Mutating a nanobody against the toxin RelE

The target is RelE, the toxin of a bacterial toxin-antitoxin, or addiction, module. The site is a largely helical surface that mixes hydrophobic and charged side chains, together with part of a strand and the C-terminal tail.

Target sequence: MPKIPVVFYRESDGTAPVLDWLDALPAKAQDKCRIKIERLYELGHELRRPEADLLRDGIYELRIGLQGMNYRILYFFHGRTAAVLAHGLVKERVVPSREIELALTRKRRFEQDPERHTYEET

Starting nanobody (VHH) sequence: QVQLQESGGGLVQPGGSLRLSCAASGFTIIFVQMSWVRQAPGEGREWVSGIRLNSGSTDYADSVKGRFTIARDNVKNTLYLLMDSLKSDDTAVYYCAKHFRFRFSTNLGDFDSWGQGTQVTVSS

Co-folded model of the target and the binder:
């Protein structure tokens, strides 16, 4: 499989929730997330357990463990053209349904207008 | 362990061209902002050009815009700076630098790794 571009979801107002979430993390956690995002780029749809898993309705979780913390980046695929990073969180036991619903809402918005909801740094 | 190794500097006449290379190891260059930064004799460091992680969008300092081109080869894990129409003012040590944040920045304090530098001298 060819490598898949990884893009960050943005809201209509231009904010990028995963980038904002990453900027608030400790530097070591940012580095771990970068490594796992690189894995998603390299493997795309072939990224599997234990690094990623399907939650439901086309929402996947990228798993980042560091020092007892369970970071998650929820993502979805846009055909074969992109893996879209939609939502970041710290997981306690399970990913709560409200977090999955937020990612699903972002997926629906993205699919209605991908260019509007793709973060572009200027 | 992150390492950055520059090469391609040298002596060139005004109007000449050079291509700088920066071989990166210990990380994957596509997922990091990379920049070229220069330091002229007796002066502070000046950000020259940068390439954004993933998208590869580029930006340039006004002093080099239109003359310099930054590029990256994701297969070779190597950053380049193509310098055309060189002037005496471009004489400096050129450093390859790695950013530690996801967002793009030109602040020198946001770079956590630097190469040893390569000397570029533009003189008649």
């Amino acid at each position: 499989m060819p490598k898949i571009p990884v893009v960050f979801y943005r809201e209509s107002d231009g904010t990028a929730p995963v980038l904002d979430w990453l900027d608030a993390l400790p530097a070591k956690a940012q580095d771990k997330c970068r490594i796992k995002i690189e894995r998603l780029y390299e493997l795309g749809h072939e990224l599997r357990r234990p690094e990623a898993d399907l939650l439901r309705d086309g929402i996947y979780e990228l798993r980042i463990g560091l020092q007892g913390m369970n970071y998650r980046i929820l993502y979805f695929f846009h055909g074969r053209t992109a893996a879209v990073l939609a939502h970041g969180l710290v997981k306690e036991r399970v990913v709560p349904s409200r977090e999955i619903e937020l990612a699903l809402t972002r997926k629906r918005r993205f699919e209605q207008d991908p260019e509007r909801h793709t973060y572009e740094e200027t | 362990q992150v390492q950055l190794q520059e090469s391609g500097g040298g002596l060139v006449q005004p109007g000449g061209s050079l291509r700088l290379s920066c071989a990166a190891s210990g990380f994957t260059i596509i997922f990091v902002q990379m920049s070229w930064v220069r330091q002229a004799p007796g002066e502070g460091r000046e950000w020259v050009s940068g390439i954004r992680l993933n998208s590869g969008s580029t930006d340039y300092a006004d002093s080099v815009k239109g003359r310099f081109t930054i590029a990256r080869d994701n297969v070779k894990n190597t950053l380049y700076l193509l310098m055309d129409s060189l002037k005496s003012d471009d004489t400096a040590v050129y450093y390859c630098a790695k950013h530690f944040r996801f967002r793009f920045s030109t602040n020198l304090g946001d770079f956590d790794s630097w190469g040893q530098g390569t000397q570029v001298t533009v003189s008649s």

Residues are numbered sequentially along each chain, not by an antibody scheme. Every structure and outcome here is computed, and none is measured in a laboratory. Each candidate mutates the template, meaning the best binder so far, in its binding loops, CDR1 to CDR3.

1. What does Phe31→Val + Asn54→Val do to the starting binder? Prediction: Computed binding goes down. In CDR1, Phe31 lies against target Arg34, Ile37, Glu38 and Tyr41, while Asn54 in CDR2 hydrogen-bonds to the backbone of target Val6. Valine has neither the ring's reach nor the amide's polarity, but the candidate cannot be placed reliably, and either loss could be responsible.

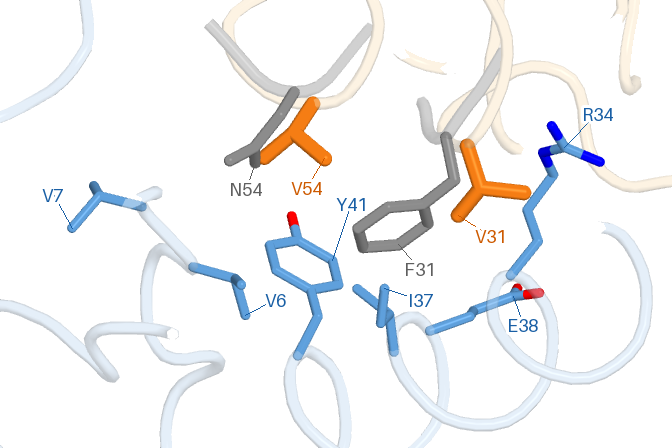
Phe31→Val + Asn54→Val, with old side chains gray, new ones orange, and target residues including Val6, Arg34 and Tyr41 blue. Dashes in these pictures mark polar contacts in a single prediction; the description keeps to bonds found in a majority of the models.

2. How about Arg52→Tyr + Arg103→Pro? Prediction: The pair is strongly disfavored by the calculation. Arg52 in CDR2 rests on target Glu121. Arg103 in CDR3 forms salt bridges with target Asp20 and Asp23, touches Leu19 and hydrogen-bonds to Tyr119. No dependable pose emerges, though removing positive charges beside acidic residues is plausibly costly, and proline may also distort the loop.

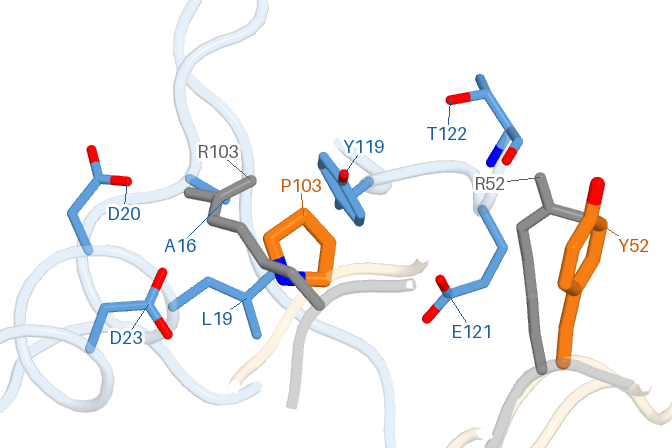
Arg52→Tyr + Arg103→Pro, with target Leu19, Asp20, Asp23, Tyr119 and Glu121.

3. Where does Asn54→Thr + Phe102→Leu lead? Prediction: This is expected to be a weaker binder. Phe102 in CDR3 nestles among target Leu19, Leu22, Gln30, Arg34 and Ile37. Leucine packs only against Arg34 and adds a backbone hydrogen bond to Gln30, suggesting that it underfills the pocket. Binder Thr54 also loses the bond to target Val6, so the cost cannot be assigned to one mutation.

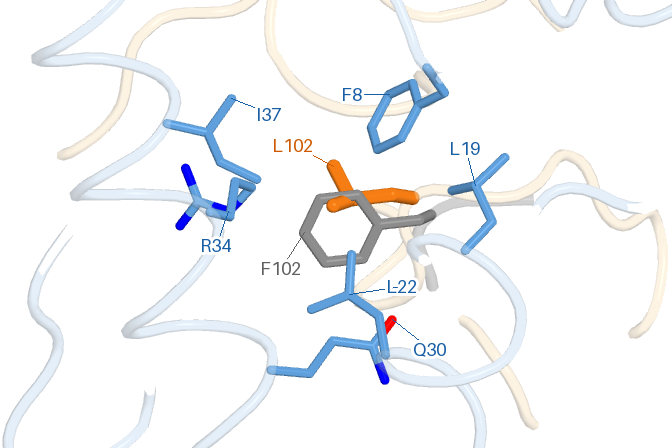
Phe102→Leu among target Phe8, Leu19, Leu22, Gln30, Arg34 and Ile37.

4. What if two neighbors change together, Phe102→Ser + Arg103→Ile? Prediction: Computed affinity is lower. Serine gives up the ring that occupies the target's pocket, and isoleucine has no charge to offer target Asp20 and Asp23. This reasoning rests on the template's contacts, since the candidate's own pose is uncertain.

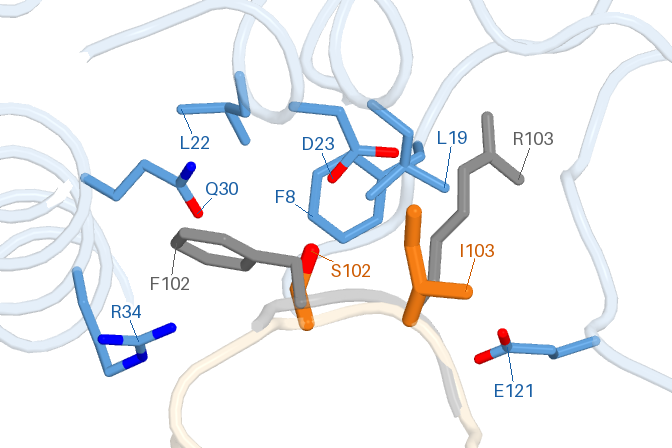
Phe102→Ser + Arg103→Ile laid onto the template's pose, near target Leu19, Leu22, Asp23 and Arg34.

5. What follows from Ile30→Arg + Ser57→Arg? Prediction: Computed binding goes up, and this candidate becomes the template. Binder position 30 only grazes target Tyr41, before and after. In CDR2, Ser57 has no lasting partner, whereas Arg57 hydrogen-bonds to the backbone of target Thr122. Binder Phe102 also gains target Phe8, although Arg103 loses its packing against target Asp23 and its bond to Tyr119. A long, positive side chain may suit the target's acidic tail, but neither mutation is tested alone.

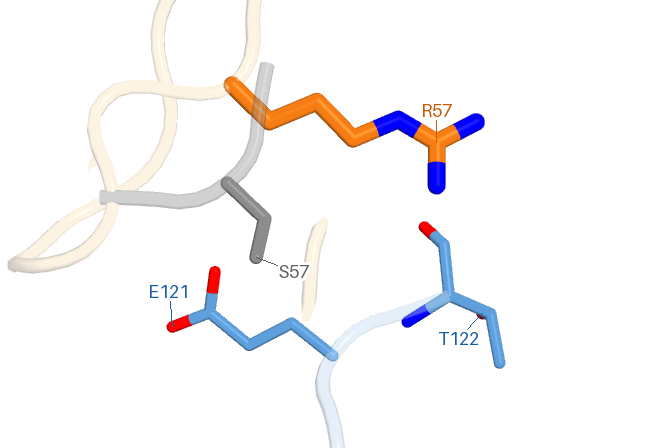
Ser57→Arg beside target Glu121 and Thr122.

6. Does Gln33→Asn, which shortens a CDR1 side chain by one carbon, make a difference? Prediction: It is favored by the calculation and joins the template. Neither amide holds a steady contact with the target, so the contacts do not explain the gain.

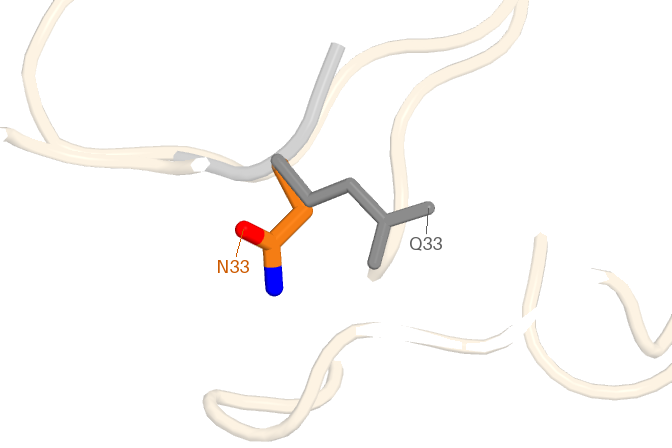
Gln33→Asn, with no target residue close enough to draw.

7. How does Phe31→Tyr + Arg103→Trp fare? Prediction: Computed binding goes down sharply. Tyrosine adds a hydroxyl to a ring that sits against target Arg34, Glu38 and Tyr41, and tryptophan replaces the partner of target Asp20 and Asp23 with neutral bulk. Crowding or lost charge pairing could be the cause, but there is no trustworthy pose to check.

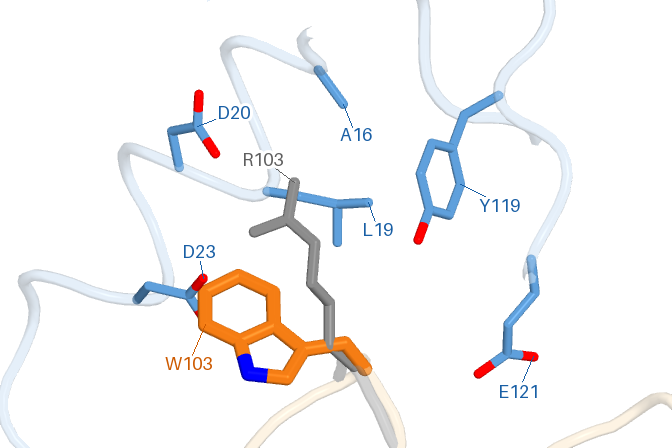
Arg103→Trp laid onto the template's pose, near target Leu19, Asp20, Asp23 and Tyr119.

8. What happens with Thr28→Ser in CDR1? Prediction: Modelled affinity is lower. Both side chains hydrogen-bond to target Glu38, but only threonine also packs against it. Its methyl group therefore seems useful, since new contacts elsewhere, including binder Phe31 with target Ile37, do not make up the difference.

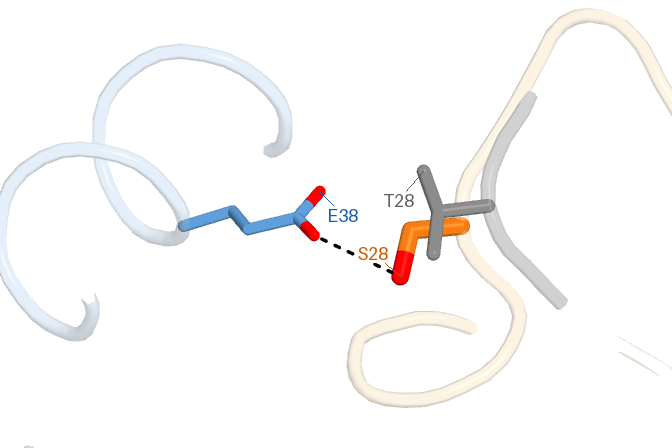
Thr28→Ser beside target Glu38.

9. And Phe31→Met, one hydrophobic side chain for another? Prediction: A weaker binder is expected. Methionine keeps the backbone hydrogen bond to target Arg34 and still touches Arg34 and Glu38, but loses Tyr41. Binder Arg30 also loses a hydrogen bond it makes to that tyrosine in the current template. The flat phenyl ring probably covers this helix face better than a flexible chain.

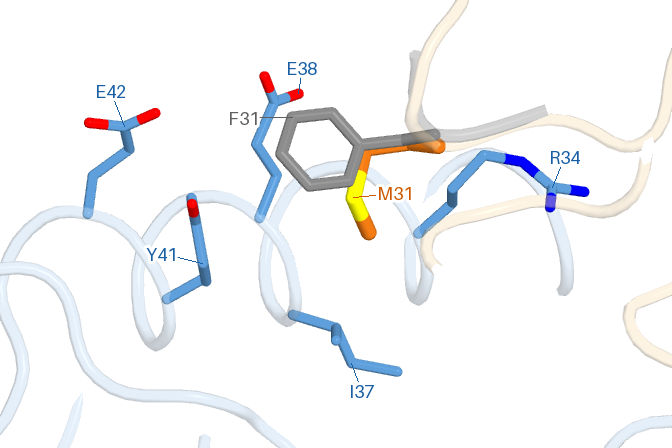
Phe31→Met with target Arg34, Ile37, Glu38 and Tyr41.

10. What comes of Arg52→Tyr + Phe104→Tyr? Prediction: The calculation strongly disfavors it. In this template, Arg52 forms a salt bridge with target Glu121 and a hydrogen bond with the backbone of Thr122. Tyrosine still leans on Glu121 but makes neither bond. Binder position 104 has no stable contact either way, which points toward the lost arginine without proving it responsible.

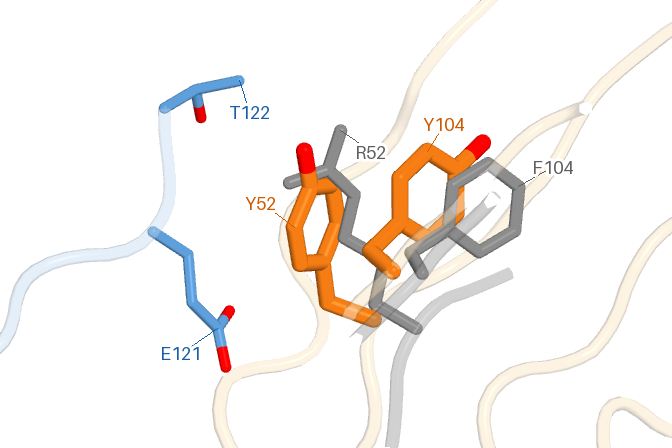
Arg52→Tyr + Phe104→Tyr, with target Glu121 and Thr122.

11. What is the effect of Lys98→Tyr, at the base of CDR3? Prediction: Computed affinity is much lower. Lys98 forms a salt bridge with target Asp31, while tyrosine finds no steady partner. Binder Arg101 also loses its salt bridge to target Asp23, so the lysine may help seat the loop as well as pair a charge.

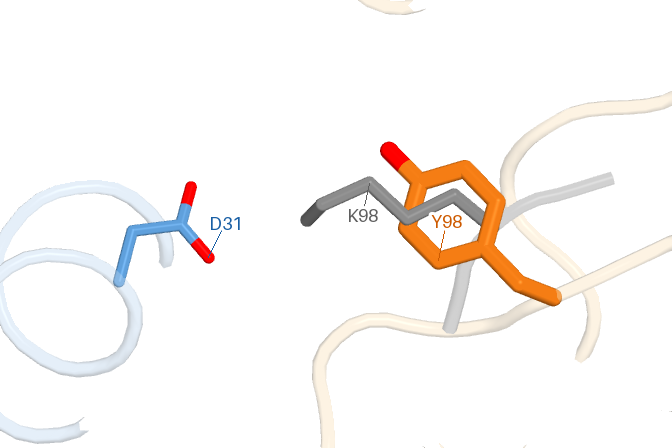
Lys98→Tyr beside target Asp31.

12. Which way does Arg57→Ser + Arg101→Gly move things? Prediction: This is expected to be a much weaker binder. Returning to Ser57 gives up contact with target Thr122. Arg101 in CDR3 holds target Asp23 by a salt bridge and a hydrogen bond to its backbone, whereas glycine merely brushes Gln30 and Arg34. The bridge from binder Lys98 to target Asp31 disappears too, perhaps because glycine loosens the loop, though the two mutations cannot be separated.

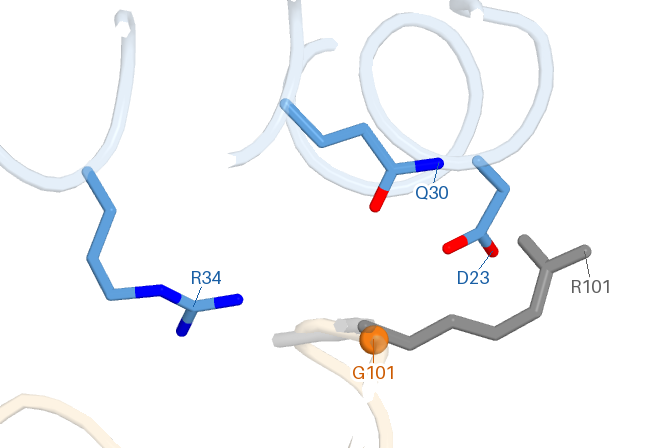
Arg101→Gly with target Asp23, Gln30 and Arg34.

13. What about His99→Ser, also in CDR3? Prediction: Computed affinity is higher, and the mutation is carried forward. Both residues only skim target Arg34, and binder Arg30 loses its hydrogen bond to target Tyr41. A smaller side chain might let the loop settle, but the contacts themselves offer no explanation.

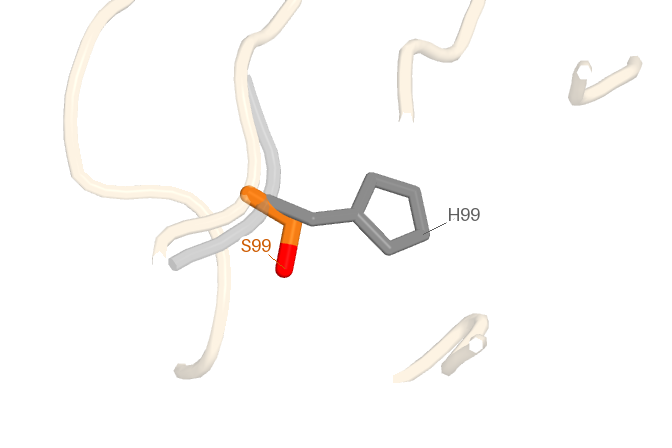
His99→Ser, with no target residue near enough to show.

14. How does the new template respond to Arg52→Leu + Lys98→Leu? Prediction: Computed binding drops steeply. Leu52 still touches target Glu121 but cannot pair with its charge, and Leu98 loses target Asp31 altogether. As with the tyrosines tried at these positions, neutral bulk appears to be a poor substitute for a salt bridge.

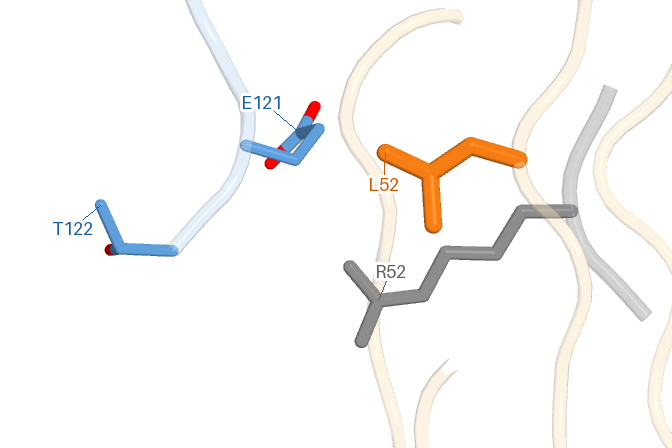
Arg52→Leu beside target Glu121 and Thr122.

15. What does Arg103→Tyr do on its own? Prediction: It is disfavored by the calculation. Tyrosine lies against target Leu19 and Asp23 and hydrogen-bonds to Asp20, but the salt bridges to those aspartates are gone. A neutral hydrogen bond seems to replace only part of what arginine supplies.

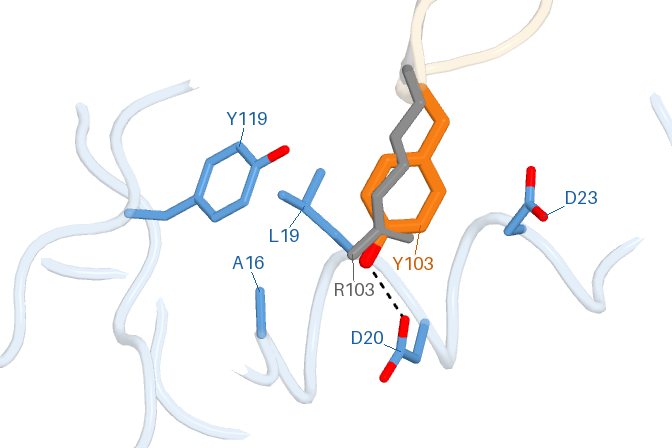
Arg103→Tyr with target Leu19, Asp20, Asp23 and Tyr119.

16. How does a larger ring, Phe102→Trp, compare? Prediction: Modelled affinity is far lower. Tryptophan meets the same target residues, Phe8, Leu19, Leu22, Gln30, Arg34 and Ile37, and even adds a backbone hydrogen bond to Asp23. The contacts do not account for the drop, although strain from an oversized ring is one possibility.

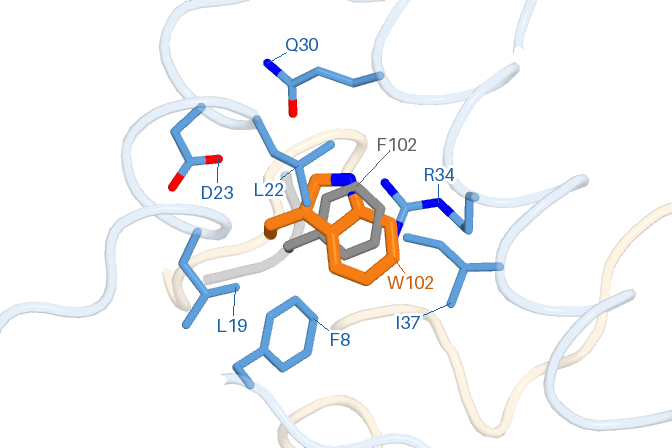
Phe102→Trp among target Phe8, Leu19, Leu22, Asp23, Gln30, Arg34 and Ile37.

17. What does Arg103→Val bring? Prediction: A much weaker binder is expected. Valine touches target Asp23 but loses Leu19 and the salt bridges, and neighboring binder Phe102 loses target Phe8. Valine probably costs more than tyrosine because it lacks reach and a hydrogen-bonding group as well as charge.

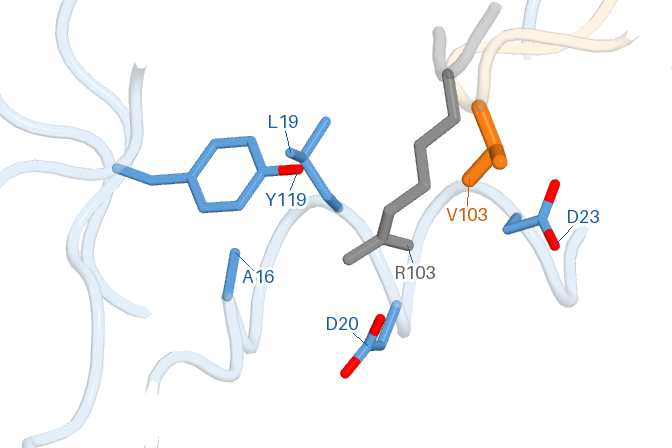
Arg103→Val with target Leu19, Asp20, Asp23 and Tyr119.

The best design overall is candidate 13, which carries Ile30→Arg + Gln33→Asn + Ser57→Arg + His99→Ser. Its predicted binding is far stronger than that of the start, and its interface is modelled with confidence.

Final sequence: QVQLQESGGGLVQPGGSLRLSCAASGFTIRFVNMSWVRQAPGEGREWVSGIRLNSGRTDYADSVKGRFTIARDNVKNTLYLLMDSLKSDDTAVYYCAKSFRFRFSTNLGDFDSWGQGTQVTVSS

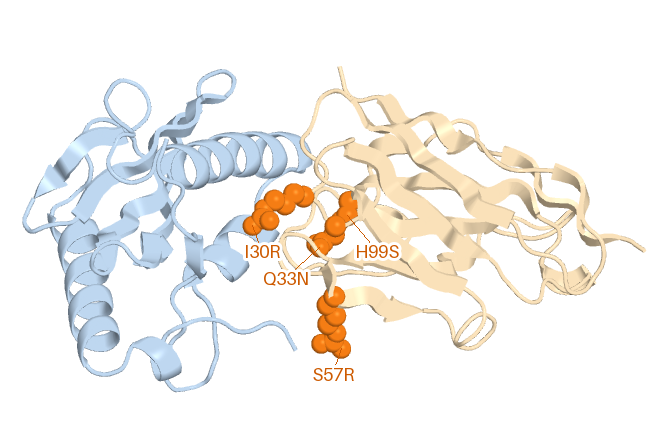
The whole final complex, with the target pale blue, the binder pale orange and the side chains that differ from the start as orange spheres.

So what does RelE want from a binder? The predictions favor closely fitted packing against its helices. Binder Phe102 occupies the pocket around target Leu19, Leu22 and Ile37, Phe31 covers target Arg34, Glu38 and Tyr41, and Thr28 both touches and hydrogen-bonds to target Glu38. Binder Phe100, never varied here, adds contact with target Ala27, Gln30 and Arg34.

Around that packing, the predictions favor long, positive side chains facing acidic ones: binder Arg103 at target Asp20 and Asp23, Lys98 at target Asp31, and Arg52 at target Glu121. Binder Arg57 and Arg101 reach the target backbone at Thr122 and Asp23, respectively, though they, like Arg52, are only tested in paired mutations. The smaller Asn33 and Ser99 are favored in the binder despite making little or no contact.

The calculation disfavors exchanging those positive residues for neutral ones, trimming binder Thr28 to serine, or replacing the phenylalanines at 31 and 102, even with other hydrophobic side chains.